Q: The target is a bacterial histidinol-phosphate transaminase.

Target sequence: MRLPYHLSRITQVSATAALRHSGVLLAQVASLREERDALVEWLRGRGFEVAPSDANFVLFGRFPDRHAVWQGLLDRGVLIRETGPEGWLRVSVGTPEETAAFRDALDDVLGTPRG

Starting minibinder: QSFSSSERARILRRLRKTLRAFQDLMGDYEEYPEEDLEEWRKKGGPRVALGDHELYQQLRRNYEALEALYEALAQ

In silico complex, binder last:
């Protein structure tokens, strides 16, 4: 049980700090959502099937040998997940830099030219 | 020192919006297998583990802190 005094210790100063912190956190969440949506579009543009998601990950496929793709990414320093239906890979959304590294590595693994 | 009724309402709306956005985006975190992490650490290149545990734990802690502030202000 939290004491009422602890609840009342949140003052105008604490509430102002909370609003500032909330704004930063909300911007981070919005950025991750934007990166997710952009990644979905990028994957679909390359002909992948992409499962709908409101969460912080994307399922995409299909791969005759998903493990070979996963291993190729890992060999290039990019770790994603093999969780999901047979032939599908799961990529969690990260920072713009992390997502760009994933895209570059996937192109390399699949032999897509980088103009 | 007290908040006006309108200031309190504004703060609570913003905090609830942030809490809901976090809930909508964040699902259960799934840890990478340790053997995958060990192999990954040996590789060159960008060394990116997408959706790593530390990022999500940090976001979870921030969410819990905001939830506590929301509850305190709603009293």
């Amino acid at each position: 049980m939290r004491l009422p005094y602890h609840l009342s210790r949140i003052t105008q100063v604490s509430a102002t700090a909370a609003l500032r912190h909330s704004g930063v956190l909300l911007a981070q969440v919005a950025s991750l959502r934007e990166e997710r949506d952009a990644l979905v579009e990028w994957l679909r543009g390359r002909g992948f099937e992409v499962a709908p998601s409101d969460a912080n990950f994307v399922l995409f496929g299909r791969f005759p040998d998903r493990h070979a793709v996963w291993q190729g990414l890992l060999d290039r320093g990019v770790l994603i997940r093999e969780t999901g239906p047979e032939g599908w890979l799961r990529v969690s959304v990260g920072t713009p830099e992390e997502t760009a590294a994933f895209r570059d590595a996937l192109d390399d693994v699949l032999g897509t030219p980088r103009g | 020192q007290s908040f006006s009724s309108s200031e309190r309402a504004r703060i609570l709306r913003r905090l609830r919006k942030t809490l809901r956005a976090f809930q909508d985006l964040m699902g259960d975190y799934e840890e990478y297998p340790e053997e995958d992490l060990e192999e990954w650490r040996k590789k060159g290149g960008p060394r990116v583990a997408l959706g790593d545990h530390e990022l999500y734990q940090q976001l979870r802690r921030n969410y819990e802190a905001l939830e506590a502030l929301y509850e305190a202000l709603a009293q």

A: All structures and effects here are computed predictions about the interface, not measurements.

Q: What does I11F/K17W/Y32W do to the starting binder?

A: Predicted affinity decreases. In helix 1, F11 adds target A15 to its contact with L19, while W17, like the lysine, finds no lasting partner. Loop residue W32 still lies against target L79, I80 and R81, but loses tyrosine's hydrogen bond to the L79 backbone, a possible cause.

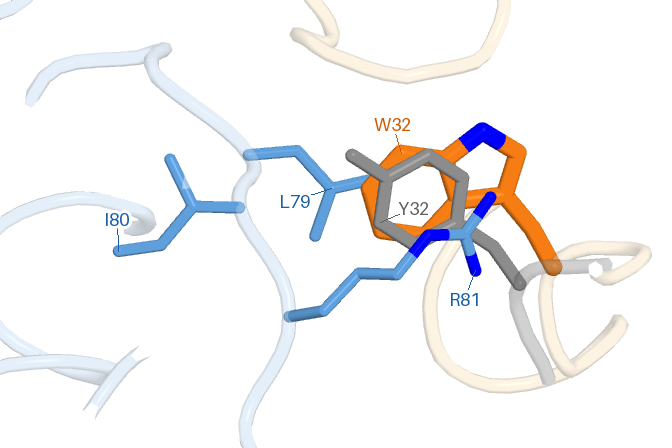
Y32W beside target L79, I80 and R81, with the old side chain gray, the new orange and the target blue. Only one of the repeated predictions is pictured each time, with dashes for its possible hydrogen bonds; only those that persist from model to model count as bonds in the text.

Q: And L69A, in helix 3?

A: This mutant is more likely to bind, by the model, and becomes the incumbent, the design to beat. Leucine rests against target A18, which alanine only grazes, and binder D36 gains contact with target L79. Less bulk may let the binder settle better.

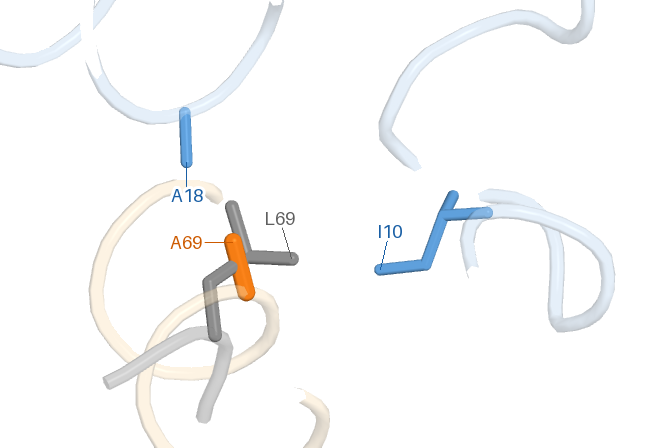
L69A with target I10 and A18.

Q: What about P33E/A65L/L73V?

A: The combination is predicted to be harmful. Loop residue 33 loses a faint touch on target R81. In helix 3, position 65 stays unengaged and V73 keeps leucine's contact with target A15. These small differences don't explain the decline.

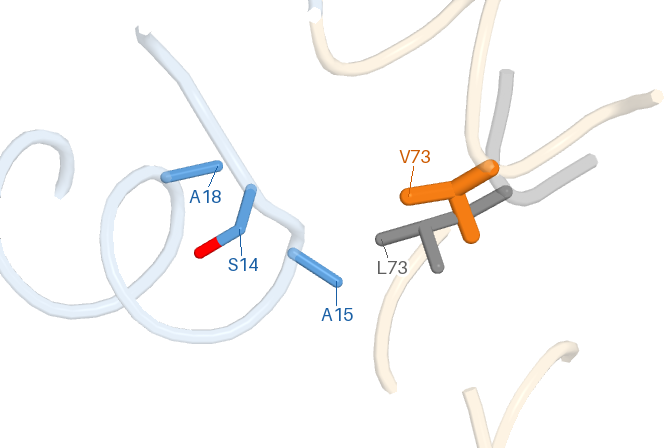
L73V with target S14, A15 and A18.

Q: How does A21T/E31Y/Y32T fare?

A: Predicted affinity falls. The binder shifts, and its loop loosens: Y31 loses a backbone hydrogen bond to target R81, and little T32 only brushes target L79, where tyrosine spans L79 to R81. Position 21, in helix 1, remains marginal.

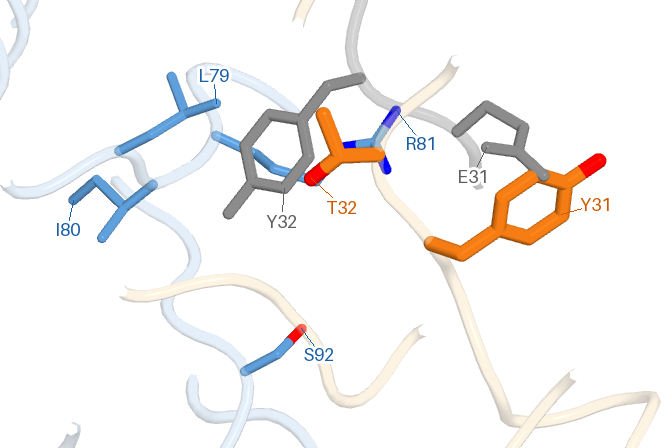
Y32T and E31Y with target L79, I80, R81 and S92.

Q: What happens with R47E, in the loop after helix 2?

A: The model makes it less likely to bind. Arginine touches target G77 and hydrogen-bonds to the R76 backbone. Glutamate does neither, plausibly because it is shorter and cannot donate that bond. Binder T18 also loses its hydrogen bond to target S22.

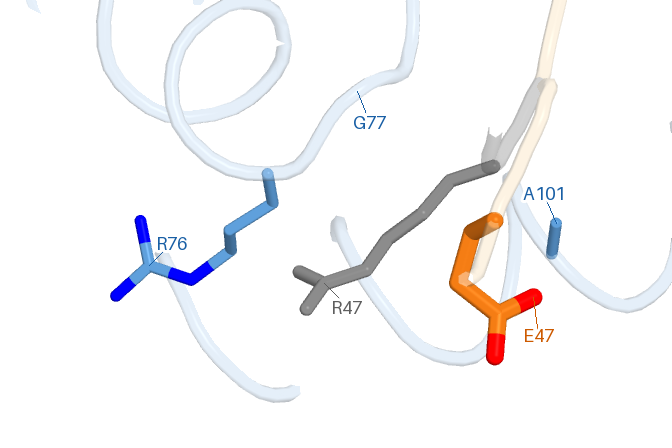
R47E with target R76, G77 and A101.

Q: And Y32D on its own?

A: It is predicted to be harmful. Aspartate forms a salt bridge with target R81 but gives up the ring's contact with L79 and I80 and the hydrogen bond to L79. A charge pair seems a poor substitute for covering this partly hydrophobic patch.

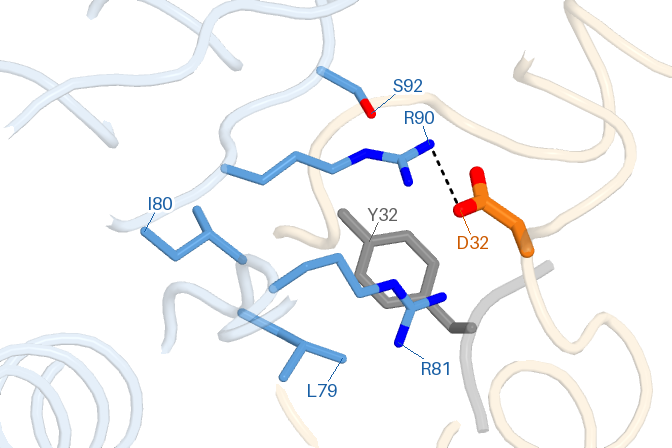
Y32D with target L79, I80, R81, R90 and S92.

Q: What comes of E39W/L59I/L66N?

A: Predicted affinity drops sharply, and the model cannot place the binder reliably. In the incumbent, E39 of helix 2 touches target L74, while in helix 3, L59 meets target L25 and Q28, and L66 meets A18 and S22. Polar asparagine may suit that last site poorly, but no swap is isolated.

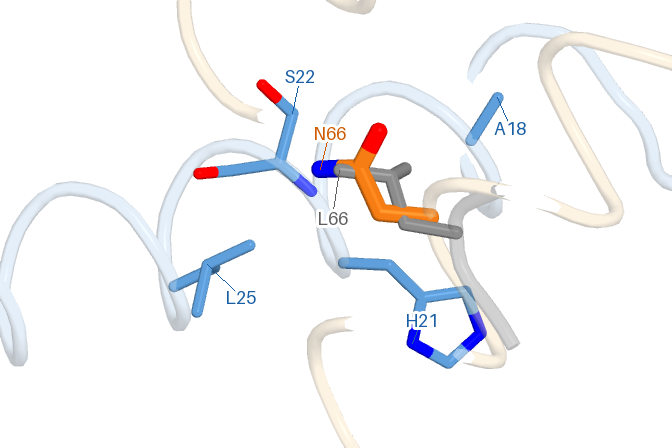
L66N with target A18, H21, S22 and L25.

Q: How about the loop swap V48A?

A: By the model, binding becomes less likely. Alanine still touches target E98, but farther away, binder L25 and M26 lose interactions with target N56. Valine's bulk may help seat the whole binder.

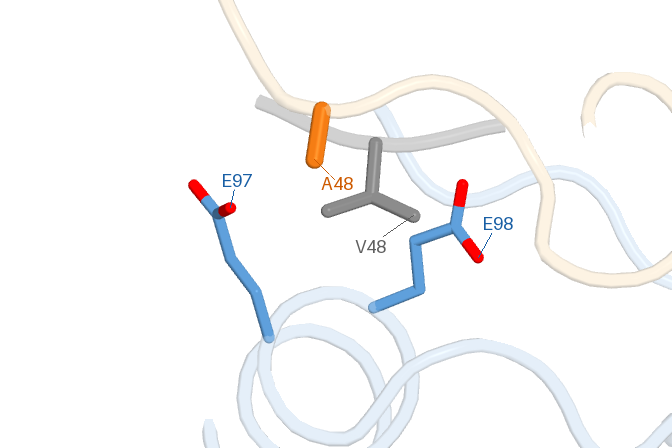
V48A with target E97 and E98, the old binder laid onto the new pose.

Q: What does D24N/Y32V/A69V do?

A: It is predicted to be very harmful. N24, in helix 1, loses faint contacts with target R33, D54 and A55. V32 keeps only L79 of tyrosine's target partners, and V69 restores bulk against target S14 and A18. Both valines echo earlier hints, though their shares are unknown.

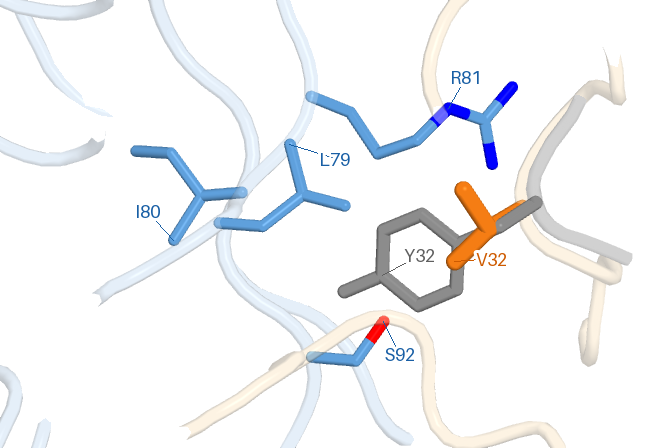
Y32V with target L79, I80, R81 and S92.

Q: And L25D/Y32W/E39I?

A: Predicted affinity decreases, and the binder moves. Its helix 1 leucine nestles among target V29, L32, A55 and N56, whereas D25 touches only F57, suggesting that a charge fits badly there. W32 retains just target R81, and I39 trades target L74 for a glancing touch on L79.

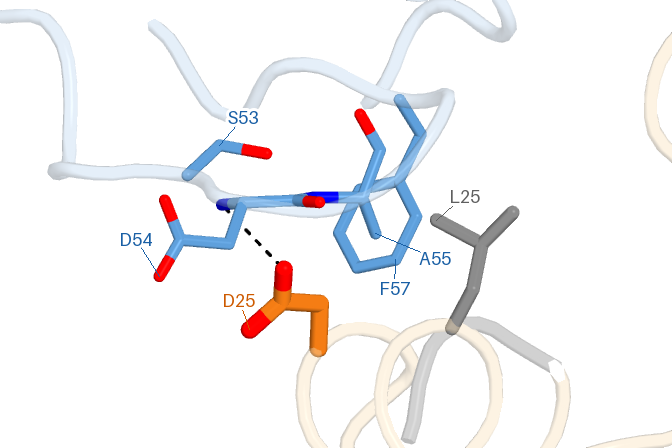
L25D with target S53, D54, A55 and F57, the old binder laid onto the new pose.

Q: What about E30F, in the loop after helix 1?

A: This mutant is less likely to bind, by the model. Glutamate forms salt bridges with target R81 and R90, plus a backbone hydrogen bond to R81. Phenylalanine merely leans on R81, so the lost polar bonds or the added bulk could be responsible.

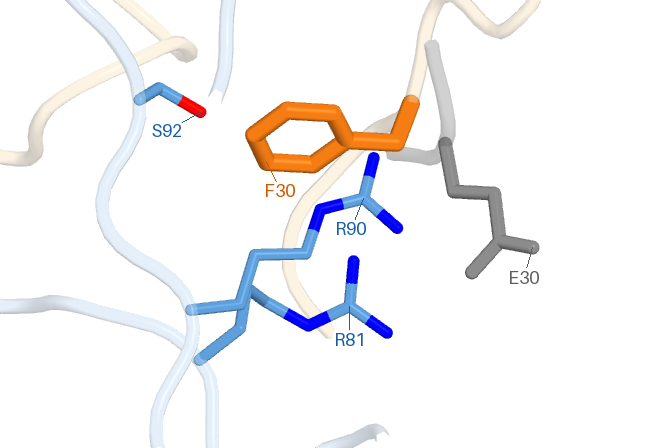
E30F with target R81, R90 and S92.

Q: How does P33Q/L59M/N62R compare?

A: Predicted affinity increases, making this the incumbent. Flexible M59 keeps target L25 and Q28 and also reaches V29 and L32. Nearby in helix 3, R62 exchanges a hydrogen bond to target Q28 for one to H21, and lies along H21, V24 and L25. Binder Q33 has no stable partner. Wider coverage of the target helix plausibly helps, though the swaps are not separated.

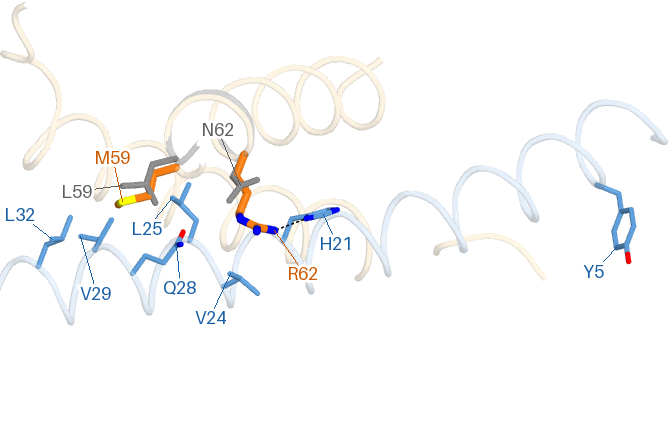
L59M and N62R with target H21, V24, L25, Q28, V29 and L32.

Q: What follows from E30L/E39D/L55R?

A: Together they are predicted to be harmless, with no gain, so the incumbent stays. L30 loses its bonds to target R81 and R90, D39 leaves target L74, and R55, in helix 3, settles against target L32. Either the new contact compensates, or binder E30's salt bridging is dispensable.

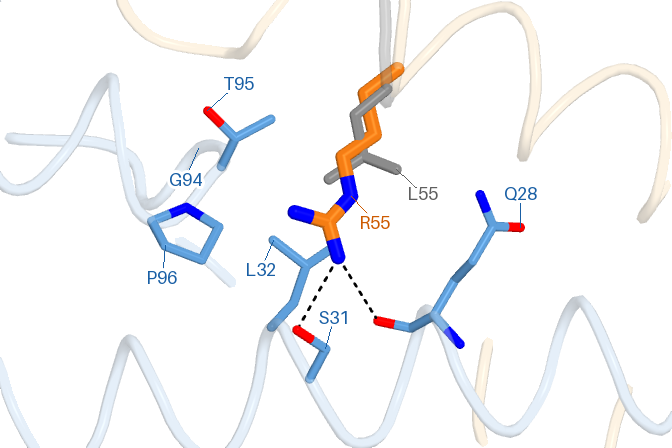
L55R with target Q28, S31, L32 and T95.

Q: And F3Y, in the N-terminal loop?

A: Predicted affinity is about unchanged, and the swap is not kept. Tyrosine holds on to target A15 but lets go of T11 and Q12, which suggests those contacts contribute little.

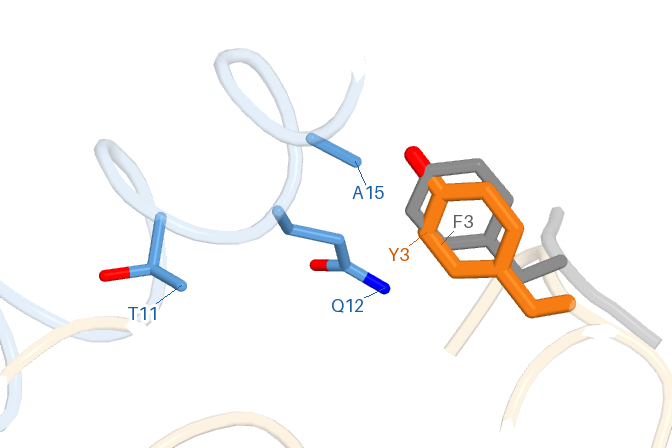
F3Y with target T11, Q12 and A15.

Q: What does L55E do?

A: The mutant is about as likely to bind, by the model, and the incumbent stands. Leucine only skims target Q28, L32 and T95, so little seems lost when glutamate engages none of them.

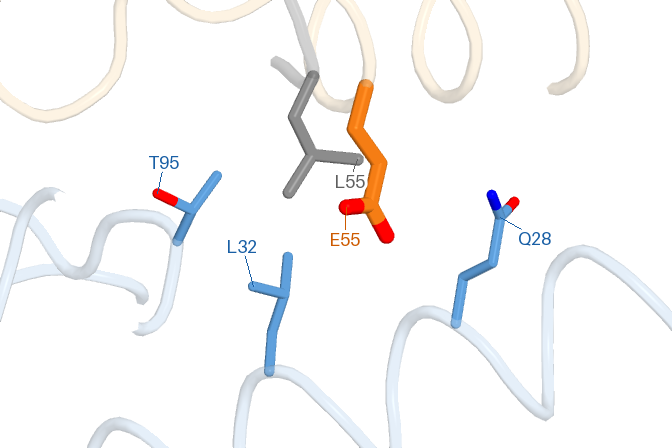
L55E with target Q28, L32 and T95.

Q: How about D36H/L55P/Y63F?

A: Predicted affinity falls steeply, with no trustworthy placement of the binder. Beforehand, D36 in helix 2 touches target W70, while binder L55 and Y63 hardly reach the target. Since position 55 tolerates charges, proline disrupting helix 3 is a reasonable but unproven explanation.

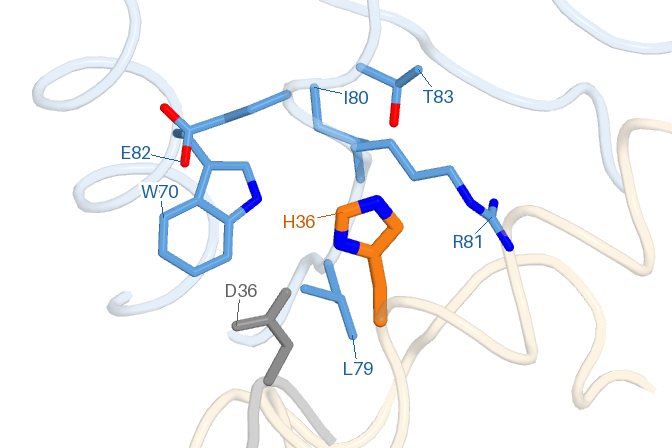
D36H with target W70, L79, I80 and R81, the mutant laid onto the earlier design's pose.

Q: What happens with M26F/G44Y/V48Y?

A: The trio is predicted to be helpful and becomes the incumbent. F26, in helix 1, keeps target N56 and adds L32. Y44, in helix 2, reaches target L74, which glycine does not. Y48 covers target L74 and L79, giving up valine's contacts with V78 and E98 and its backbone bonds to G77 and L79. Rings covering leucines may outweigh those losses, but credit belongs to the group.

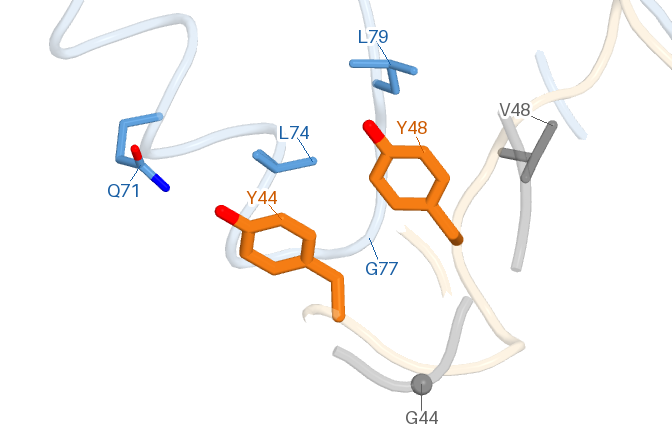
V48Y and G44Y with target Q71, L74, G77 and L79, the old binder laid onto the new pose.

Q: And R14I, in helix 1?

A: It is predicted to be harmless but no better, so it is not kept. Both side chains rest on target L19, suggesting that arginine serves here through its hydrocarbon stem.

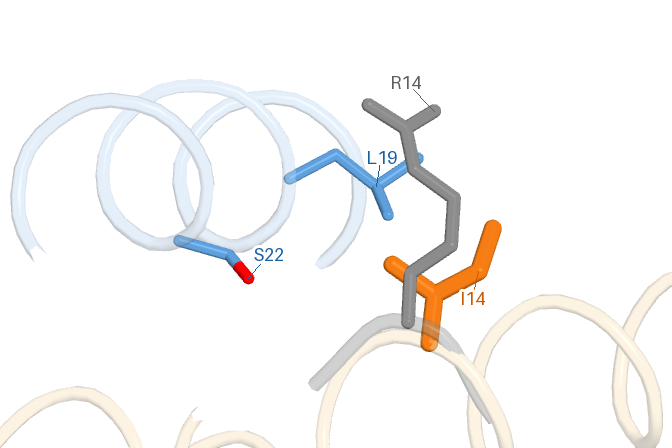
R14I with target L19 and S22.

Q: Which design is best overall?

A: The one carrying L69A, P33Q/L59M/N62R and M26F/G44Y/V48Y. By the model, it is far more likely to bind than the start, and its interface is confidently predicted.

Final sequence: QSFSSSERARILRRLRKTLRAFQDLFGDYEEYQEEDLEEWRKKYGPRYALGDHELYQQMRRRYEALEAAYEALAQ

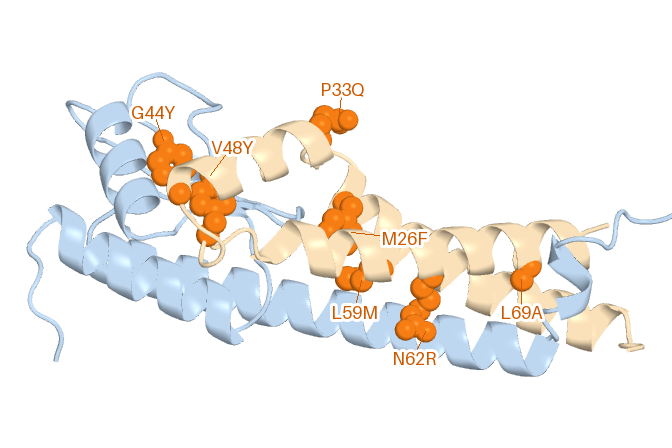
The final complex, with the target pale blue, the binder pale orange and side chains that differ from the start as orange spheres.

Q: What does this target want from a binder?

A: The predictions favor hydrophobic coverage of two regions. Along the target helix from A18 to L32 and at nearby N56, they favor binder L25, F26, M59 and L66, with R62 bonding to target H21 and a small residue at 69. Around target L74 and L79, they favor tyrosines at binder positions 32, 44 and 48. Of these choices, only A69, Y32 and having more than alanine at 48 are supported by single swaps.

Binder positions 3, 14 and 55 look tolerant. The predictions disfavor aspartate at 32, glutamate at 47 and phenylalanine at 30. Less certainly, they argue against a charge at 25, asparagine at 66 and proline in helix 3.